Student: What is the starting design, and how does it sit on its target?

Tutor: It is a nanobody modelled against an M23 family peptidase from Microbacteriaceae, possibly just one domain of that protein. Every structure and outcome here is predicted, and none is measured.

Student: These are the sequences, numbered sequentially along each chain rather than by an antibody scheme.

Target: MHRPSPLRQITTRRARILRVLFITVLIGSTNLMTAPHVSGEPGGWRWPVEASPQVTRPFALDTPYGPGHRGIDIAAEPGSEVVAPAAGVVRFSGFVVDRPVLSIQHADGALTSYEPVVSDLHPGAPVLAGQRIGTLSPDHRHTPEGALHVGLRQEGAYLDPAPYFDALRPRAAVLLPLYR

Starting nanobody: QVQLQESGGGLVQAGGSLRLSCAASERLFDLDAIGWFRQGPGKEREFAAAIDLYSGSTYYADSVKGRFTISRDNDKNTVYLQMNSLKPDDTAVYYCAAALIGRSDLIRDEKAYNYWGQGTQVTVSS

Computed backbone of the complex, before any changes:
């Protein structure tokens, strides 16, 4: 029993992402072992774009099918680099009808999706937290002003991704070393 | 990669019934949609039925509504198409298709589906 999918999903989601994938990848490269990590605190997703963290359209499911919003929209300039919020393996990379989509499967079984993102990564490729996964497409905009859509799916359900991002958590300030 | 295998096709007299099966190589929980498309002799491939695997909502082409029923068995990773009151115009190769990242407003559009089975022939004789 264990490993991929516990019966009660709420108990394991946050902790597993950070440990399994970093250990596996770091065995393959000595240079990565010197890089500082954000600490292993829960909800340690990195903000996926260079812009100041801003959600322009929040998650809003209020019916089972959907006039709501099945993810969040993040302010981002078209053409900007997109990075993985957490480690995982690329599940999908390509067009869905008229927009390029990248999807990542994470160690706890969560699936994230990013659109409109053009990527050279192929299904099966491992990615690290903070690794570049593609470019926000200027030609296939999610909104007229440009935004990155982030979806999160776990055990068949869409969930709000916002609480997973460190940058959106209302935590007391943590002073990190800036000149080490 | 998702692999899909159709079965259950064959020859049936008008008014008869068939049940097609689409077995997926992954859990249905990991897919957003399964659709059935069909291509009759000399015709373009057209939408027949689909299920949004997240919401459970089902969708049908007008030509099959009331006669075809799509359903799922999560334990067997299989989606079924029950086809009743079959007509000669239902003669076609029936394809099962899967979308990993679905858009429910586009569930009828074959371009929303990234993985396809090889098809199974259904022939309805007069």
């Amino acid at each position: 029993m264990h490993r991929p999918s516990p019966l009660r999903q709420i108990t394991t989601r946050r902790a597993r992402i950070l440990r399994v994938l970093f250990i596996t990848v770091l065995i393959g490269s000595t240079n990565l072992m010197t890089a500082p990590h954000v600490s292993g605190e829960p909800g340690g997703w990195r903000w996926p774009v260079e812009a100041s963290p801003q959600v322009t359209r929040p998650f809003a499911l209020d019916t089972p099918y959907g006039p709501g919003h099945r993810g969040i929209d993040i302010a981002a300039e078209p053409g900007s680099e997109v990075v993985a919020p957490a480690a995982g393996v690329v599940r999908f990379s390509g067009f869905v009808v008229d927009r390029p989509v990248l999807s990542i499967q994470h160690a706890d079984g969560a699936l994230t999706s990013y659109e409109p993102v053009v990527s050279d990564l192929h299904p099966g490729a491992p990615v690290l937290a903070g690794q570049r996964i593609g470019t926000l497409s200027p030609d296939h905009r999610h909104t007229p002003e440009g935004a990155l859509h982030v979806g999160l799916r776990q055990e068949g359900a869409y969930l709000d991704p916002a609480p997973y991002f460190d940058a959106l958590r209302p935590r007391a300030a943590v002073l990190l070393p800036l000149y080490r | 990669q998702v692999q899909l295998q159709e079965s259950g096709g064959g020859l049936v007299q008008a008014g008869g019934s068939l049940r097609l099966s689409c077995a997926a190589s992954e859990r249905l929980f990991d897919l957003d949609a399964i659709g059935w498309f069909r291509q009759g002799p000399g015709k373009e491939r057209e939408f027949a039925a689909a299920i949004d695997l997240y919401s459970g909502s089902t969708y049908y082409a007008d030509s099959v509504k009331g006669r075809f029923t799509i359903s799922r068995d999560n334990d067997k990773n299989t989606v079924y198409l029950q086809m009743n009151s079959l007509k000669p115009d239902d003669t076609a190769v029936y394809y099962c298709a899967a979308a990993l990242i679905g858009r429910s407003d586009l569930i009828r559009d074959e371009k929303a589906y990234n993985y396809w089975g090889q098809g199974t022939q259904v022939t309805v004789s007069s």

Which parts meet?

Tutor: All three binding loops take part. In CDR1, Glu26 and Asp32 form salt bridges with the target's Arg91 and Arg153. In CDR2, Tyr54 lies against the target's Arg70 and Gly156 to Tyr158. In CDR3, Leu100, Ile101, Leu106 and Asn114 cover a largely hydrophobic patch that includes the target's Phe92, Val97 and Val101. Each round edits the nanobody and is compared with the reference, the best design so far.

Student: Is Asp109Asn harmful or helpful to the complex?

Tutor: Helpful, by prediction, so it becomes the reference. The edit removes a negative charge from CDR3 while keeping the side chain's size. Both residues only graze the target's Val97, so the contacts don't explain the gain.

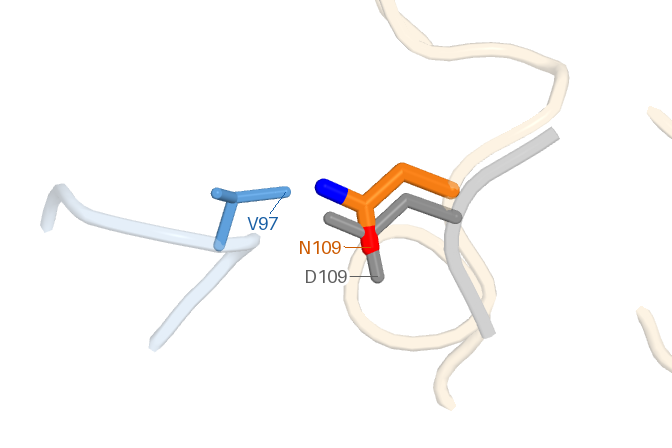
Asp109Asn beside the target's Val97, with the old side chain gray, the new one orange and target residues blue. Only one of the repeated predictions is pictured each time, with dashes for its possible hydrogen bonds; the description keeps to bonds found in a majority of the models.

Student: What verdict would you give Arg103Ala/Arg108His?

Tutor: Neutral; predicted binding is about flat, and the reference stays. In CDR3, Arg103 pairs with the target's Asp98 but also sits near its like-charged Arg99. Alanine gives up both attraction and repulsion, which may cancel. Position 108 has no lasting contact either way.

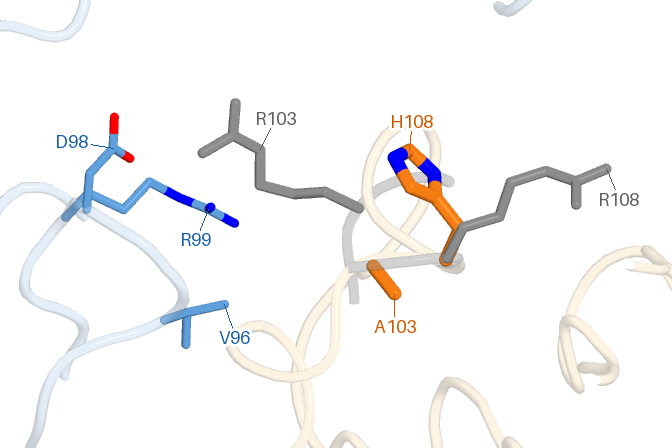
Arg103Ala/Arg108His with the target's Val96, Asp98 and Arg99.

Student: Suppose Leu31Met/Tyr54Ile/Leu100Ile were introduced. What would happen to binding?

Tutor: It is predicted to improve, and all three edits carry forward. Ile54 covers less than tyrosine but keeps the target's Gly156 and Tyr158. Met31 loses a backbone hydrogen bond to the target's Arg153, while Ile100 gains one and leaves the target's Phe92. This round cannot apportion the credit.

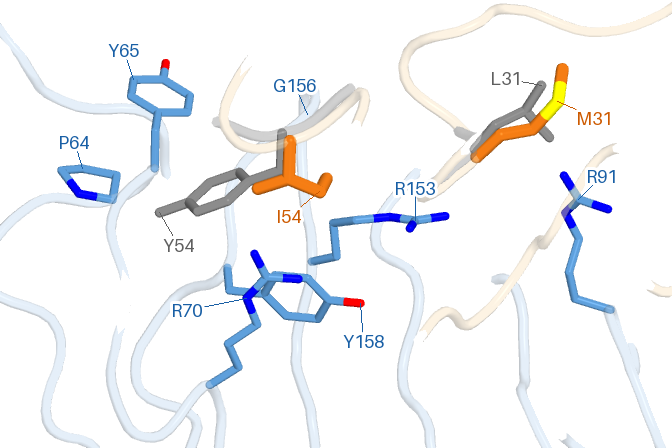
Tyr54Ile and Leu31Met with target residues including Arg70, Arg153, Gly156 and Tyr158.

Student: Does Ile54Leu/Ser55Met/Ile100Trp help or harm?

Tutor: It does great harm in the prediction, leaving no reliable binding pose to inspect. Tryptophan may be too bulky where Ile100 fits against the target's Arg91 and Arg153, but the two CDR2 edits could also be responsible.

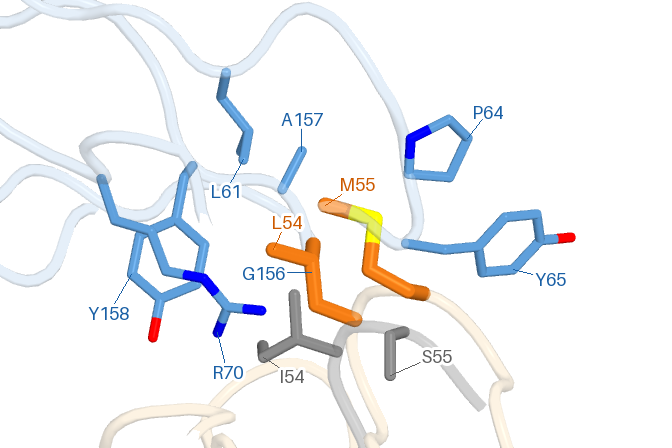
Ile54Leu and Ser55Met with target residues including Tyr65, Arg70 and Tyr158.

Student: What is the verdict on Asp30Ser/Asp52Ser/Ile54Leu?

Tutor: Unfavourable; predicted binding goes down. Ser52 cannot keep aspartate's salt bridge with the target's Arg70. Ser30 hydrogen-bonds to the target's Arg91 but loses the backbone bond to its Arg153, while Leu54 packs much as isoleucine does. Removing two acids from an arginine-rich surface is a plausible cause.

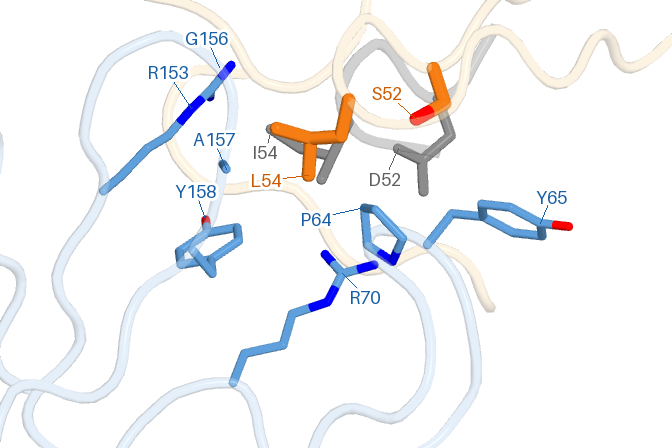
Ile54Leu and Asp52Ser with target residues including Arg70, Arg153 and Tyr158.

Student: What would Asn109Asp/Ala112Val/Asn114Tyr do to binding?

Tutor: The model expects it to weaken. Val112 gains packing against the target's Val97, but the nanobody's Lys111 loses its backbone bond to that residue. Tyr114 still meets the target's Phe92, without asparagine's hydrogen bond to the Phe95 backbone. Asp109 also undoes the earlier gain, so several causes are possible.

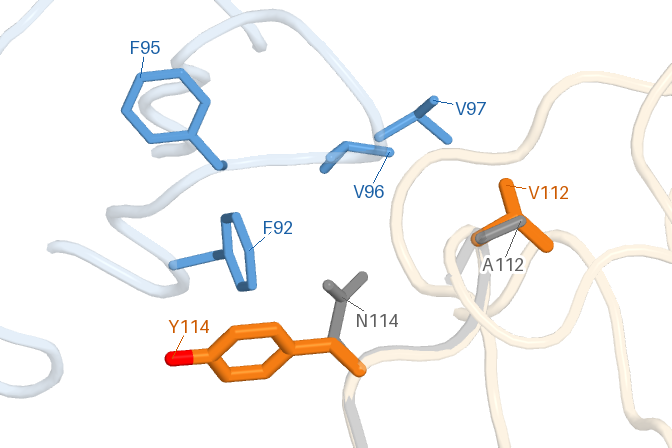
Asn114Tyr and Ala112Val near the target's Phe92, Phe95, Val96 and Val97, with the old binder laid onto the new pose.

Student: Is Asp32Tyr harmful or helpful?

Tutor: Neither; it is predicted to be roughly neutral and isn't kept. Aspartate bonds to the target's Arg153 and Tyr158, whereas tyrosine only brushes them. New packing by the nanobody's Ile54 and Ile101 may compensate, so even a well-placed salt bridge can be dispensable.

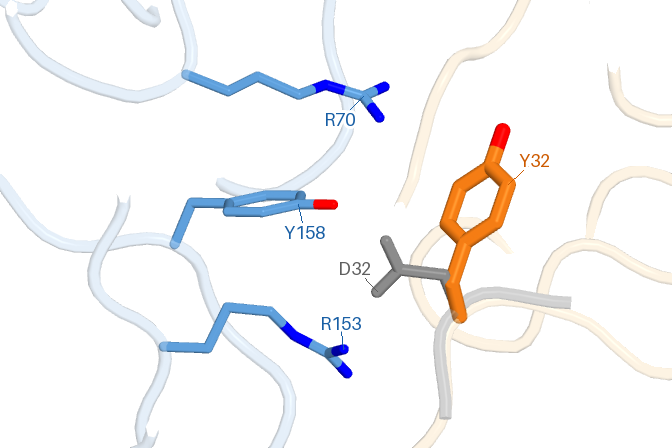
Asp32Tyr with the target's Arg70, Arg153 and Tyr158.

Student: How would you judge Asp30Glu/Ile101Trp?

Tutor: Very unfavourable; predicted binding falls steeply, and no dependable pose emerges. In the reference, Ile101 nestles against the target's Val101 and Ser103, where a large indole ring may not fit. Lengthening Asp30 could also disturb its backbone bonds to the target's Arg91 and Arg153.

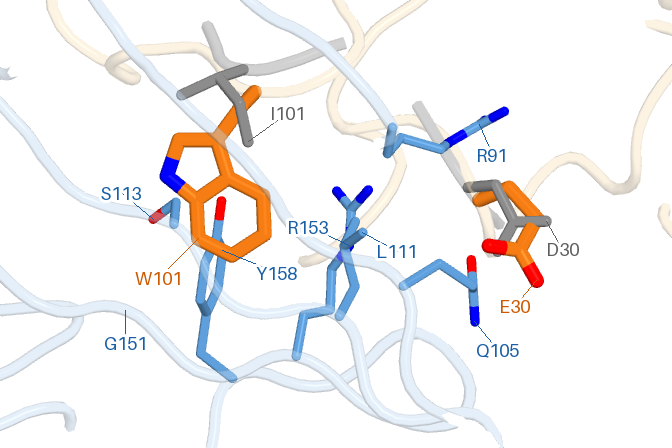
Ile101Trp and Asp30Glu with target residues including Arg91, Leu111, Ser113 and Arg153.

Student: Suppose the nanobody carried Phe29Leu/Arg103Pro?

Tutor: Binding is expected to improve, and this becomes the reference. Leu29 touches the target's Gly156 more lightly than phenylalanine. Pro103 drops both the salt bridge with the target's Asp98 and the repulsion from its Arg99. Alanine did that too without an overall gain, so proline's stiffening of the loop, or the smaller residue 29, may matter more.

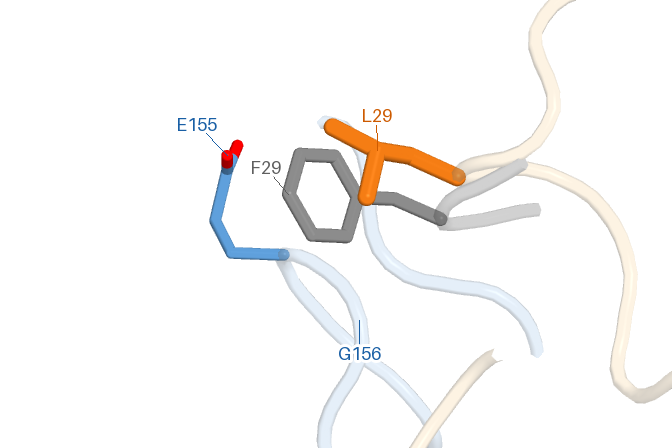
Phe29Leu beside the target's Glu155 and Gly156.

Student: Does Ile54Phe/Ile101Ala harm or help?

Tutor: It is predicted to be very harmful, with no trustworthy pose. Alanine is too short to reproduce Ile101's packing on the target's Val101, Ser103 and Ser113. Phenylalanine adds bulk where Ile54 meets the target's Arg153, Gly156 and Tyr158. Either could be damaging.

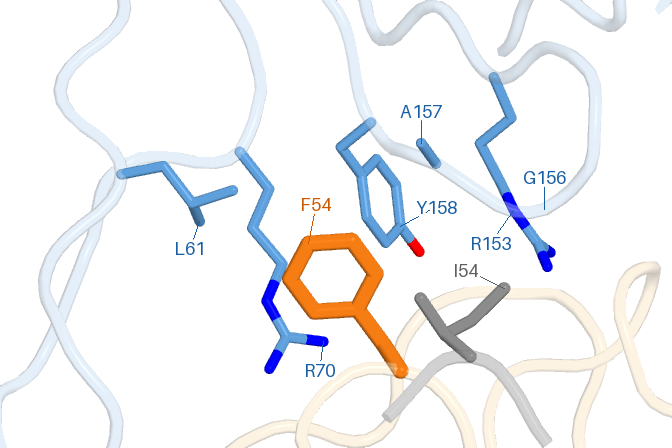
Ile54Phe with target residues including Arg70, Arg153, Gly156 and Tyr158.

Student: What verdict does Leu29Ser/Ile54Phe/Ser55Asp get?

Tutor: Strongly unfavourable for predicted binding. The nanobody shifts, and Phe54 lies against the target's Leu61, Arg70, Ala157 and Tyr158, away from Arg153. Ser29 only skims the target, and Asp55 finds no steady partner.

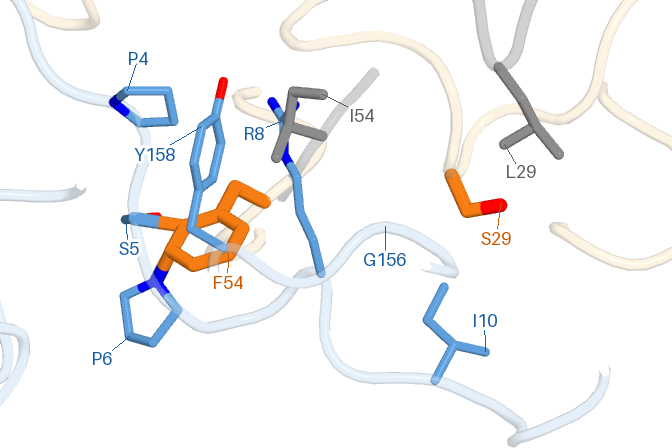
Ile54Phe and Leu29Ser with target residues including Pro6, Arg8, Gly156 and Tyr158.

Student: What would happen with Leu29Ser/Ile54Phe?

Tutor: Binding is expected to weaken greatly, so Asp55 isn't needed for the drop. Ser29 gains a backbone hydrogen bond to the target's Arg153, but Phe54 again loses isoleucine's packing on that arginine, resting on the target's Gly156 to Tyr158.

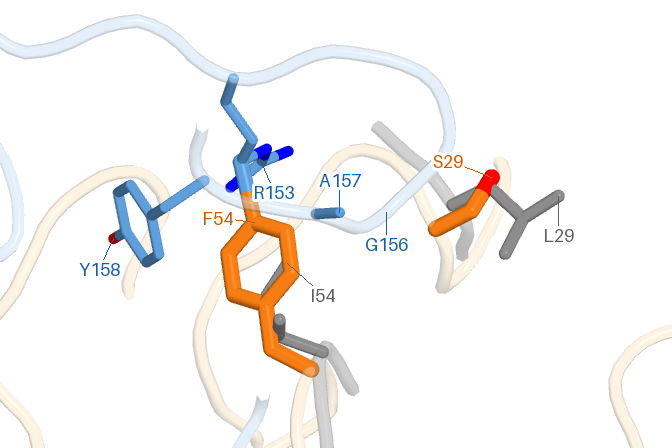
Ile54Phe and Leu29Ser with the target's Arg153, Gly156, Ala157 and Tyr158.

Student: Is Leu29Ser/Ser55Asp harmful or helpful?

Tutor: Helpful in the prediction, and it is the new reference. Asp55 forms a salt bridge with the target's Arg70, which may outweigh the nearby negative charge of its Asp62. Ser29 makes only light contact. Since the same pair does far worse with Ile54Phe added, phenylalanine is what spoils that combination.

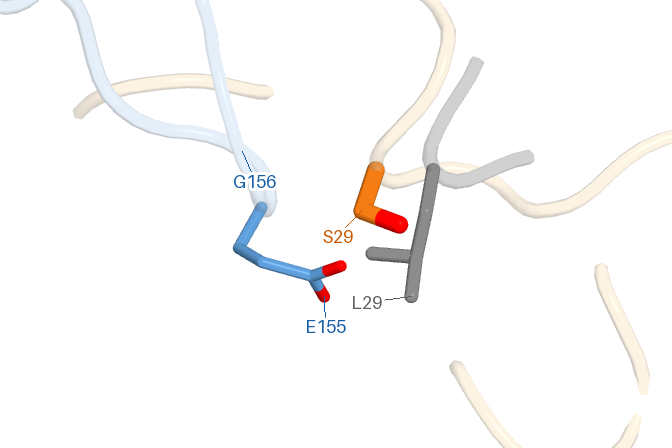
Leu29Ser beside the target's Glu155 and Gly156.

Student: What is your verdict on Asn114Ser/Tyr115Arg?

Tutor: Unfavourable; computed binding declines. Ser114 stays against the target's Phe92 but loses the hydrogen bond to its Phe95 backbone, perhaps for lack of reach. Arg115 gives up tyrosine's faint contacts with the target's Arg91 and Phe92, and adds positive charge near a basic surface.

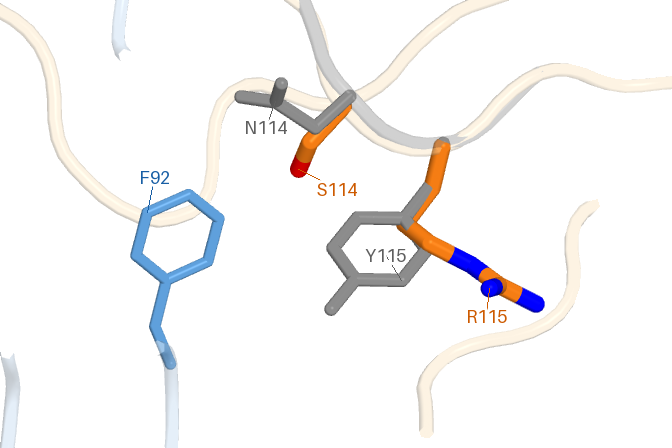
Asn114Ser/Tyr115Arg near the target's Phe92, with the old binder laid onto the new pose.

Student: Suppose Ile100Leu were introduced. What then?

Tutor: Predicted binding weakens. Leucine regains the target's Phe92 but loses the backbone bond to its Arg153. The pose shifts, and the nanobody's Arg27 loses its salt bridge with the target's Glu155. This lone edit suggests that isoleucine's branching close to the backbone suits the position, and may have contributed when it first came in.

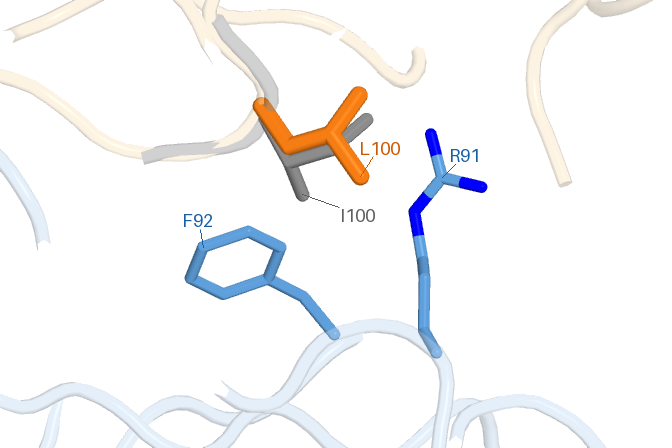
Ile100Leu with the target's Arg91 and Phe92, with the old binder laid onto the new pose.

Student: Does Asn114Gln help or harm?

Tutor: It harms the modelled complex. Glutamine has the same amide one carbon further out, and it keeps the target's Phe92 but misses the Phe95 backbone. Tyrosine and serine lose that bond too, suggesting that asparagine has just the reach it needs.

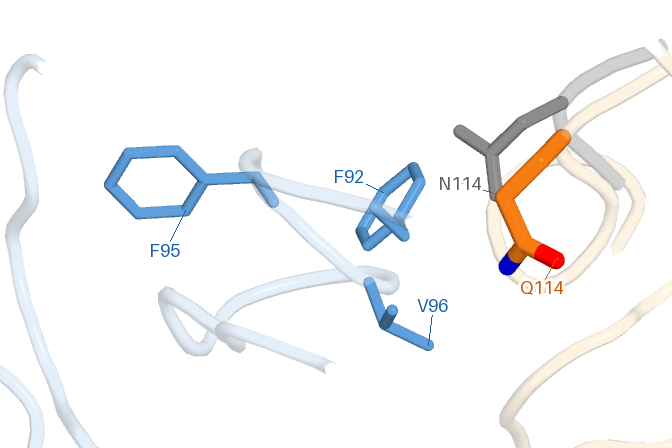
Asn114Gln with the target's Phe92, Phe95 and Val96.

Student: How would you judge Ile54Phe/Ile101Ala on the current reference?

Tutor: Very unfavourable for predicted binding, again without a credible pose. Ser29 and Asp55 don't make up for replacing both isoleucines. Because Phe54 is damaging even with Ile101 intact, the cost of Ala101 itself remains unknown.

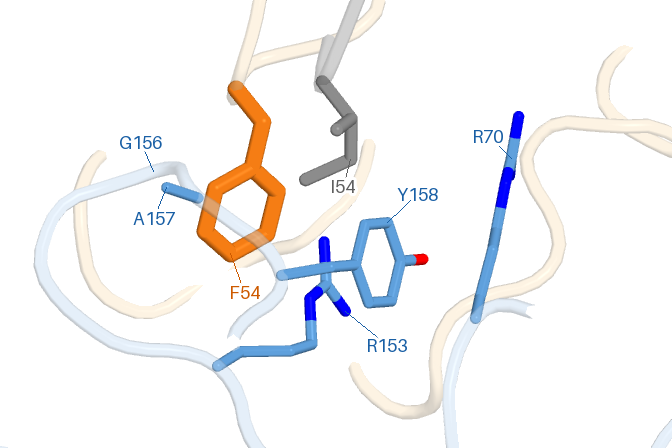
Ile54Phe with the target's Arg70, Arg153, Gly156, Ala157 and Tyr158.

Student: What would Ile54Phe/Ser57Lys/Ile100Leu do?

Tutor: Binding is expected to weaken sharply. Phe54 again leaves the target's Arg153 and meets its Leu61 and Ala157, while Leu100 loses the backbone bond to that same arginine. Position 57 in CDR2 makes no lasting contact as serine or lysine. The result fits the earlier evidence against Phe54 and Leu100.

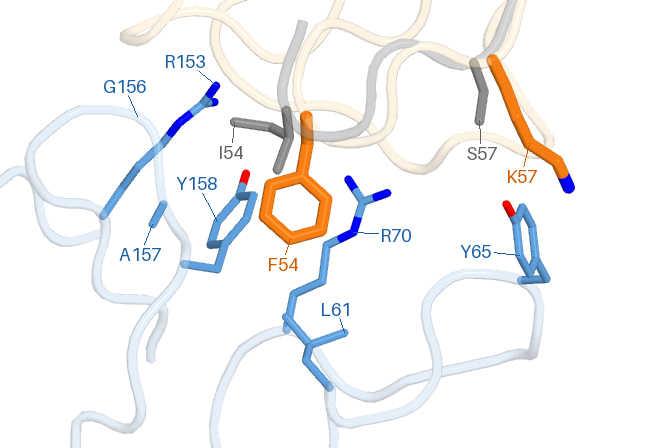
Ile54Phe and Ser57Lys with target residues including Leu61, Arg70, Arg153 and Tyr158.

Student: Which design comes out best overall?

Tutor: The reference set by Leu29Ser/Ser55Asp. Relative to the start it carries Phe29Ser/Leu31Met/Tyr54Ile/Ser55Asp/Leu100Ile/Arg103Pro/Asp109Asn. It is predicted to bind far better, with a confidently modelled interface.

Final nanobody: QVQLQESGGGLVQAGGSLRLSCAASERLSDMDAIGWFRQGPGKEREFAAAIDLIDGSTYYADSVKGRFTISRDNDKNTVYLQMNSLKPDDTAVYYCAAAIIGPSDLIRNEKAYNYWGQGTQVTVSS

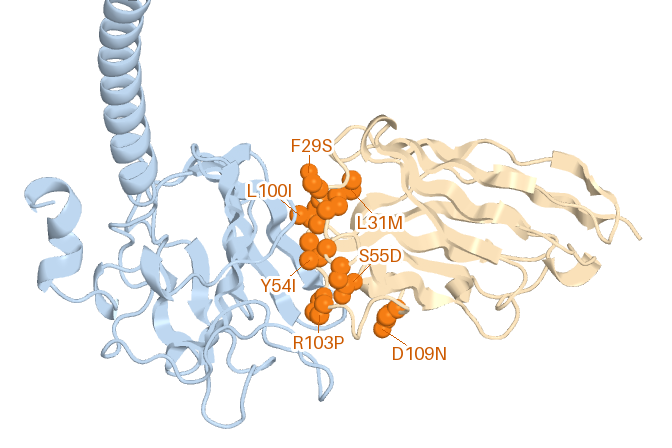
The whole final complex, with the target pale blue, the binder pale orange and side chains that differ from the start as orange spheres.

Student: So what does this target want from a binder?

Tutor: The predictions favor compact hydrophobic side chains among polar contacts. The nanobody's Ile54 packs on the target's Arg70, Arg153 and Tyr158. Its Ile100 packs on the target's Arg91 and bonds through its backbone to Arg153. Its Ile101 sits on the target's Val101, Ser103 and Ser113, though it is never changed alone.

They also favor acids facing the target's arginines: Glu26 at Arg91, Asp52 and Asp55 at Arg70, and Asp32 at Arg153, although tyrosine serves about as well at 32. The nanobody's Arg27 pairs with the target's Glu155. In CDR3, they favor asparagine at 109 and at 114, where it reaches the target's Phe95 backbone, while Leu106 and Lys111 hold the target's Val97.

The clearest things to avoid are phenylalanine at 54, leucine at 100 and glutamine at 114. Tryptophan at 100 or 101, alanine at 101 and removing the acids at 30 and 52 look risky too, though that evidence comes only from combined edits.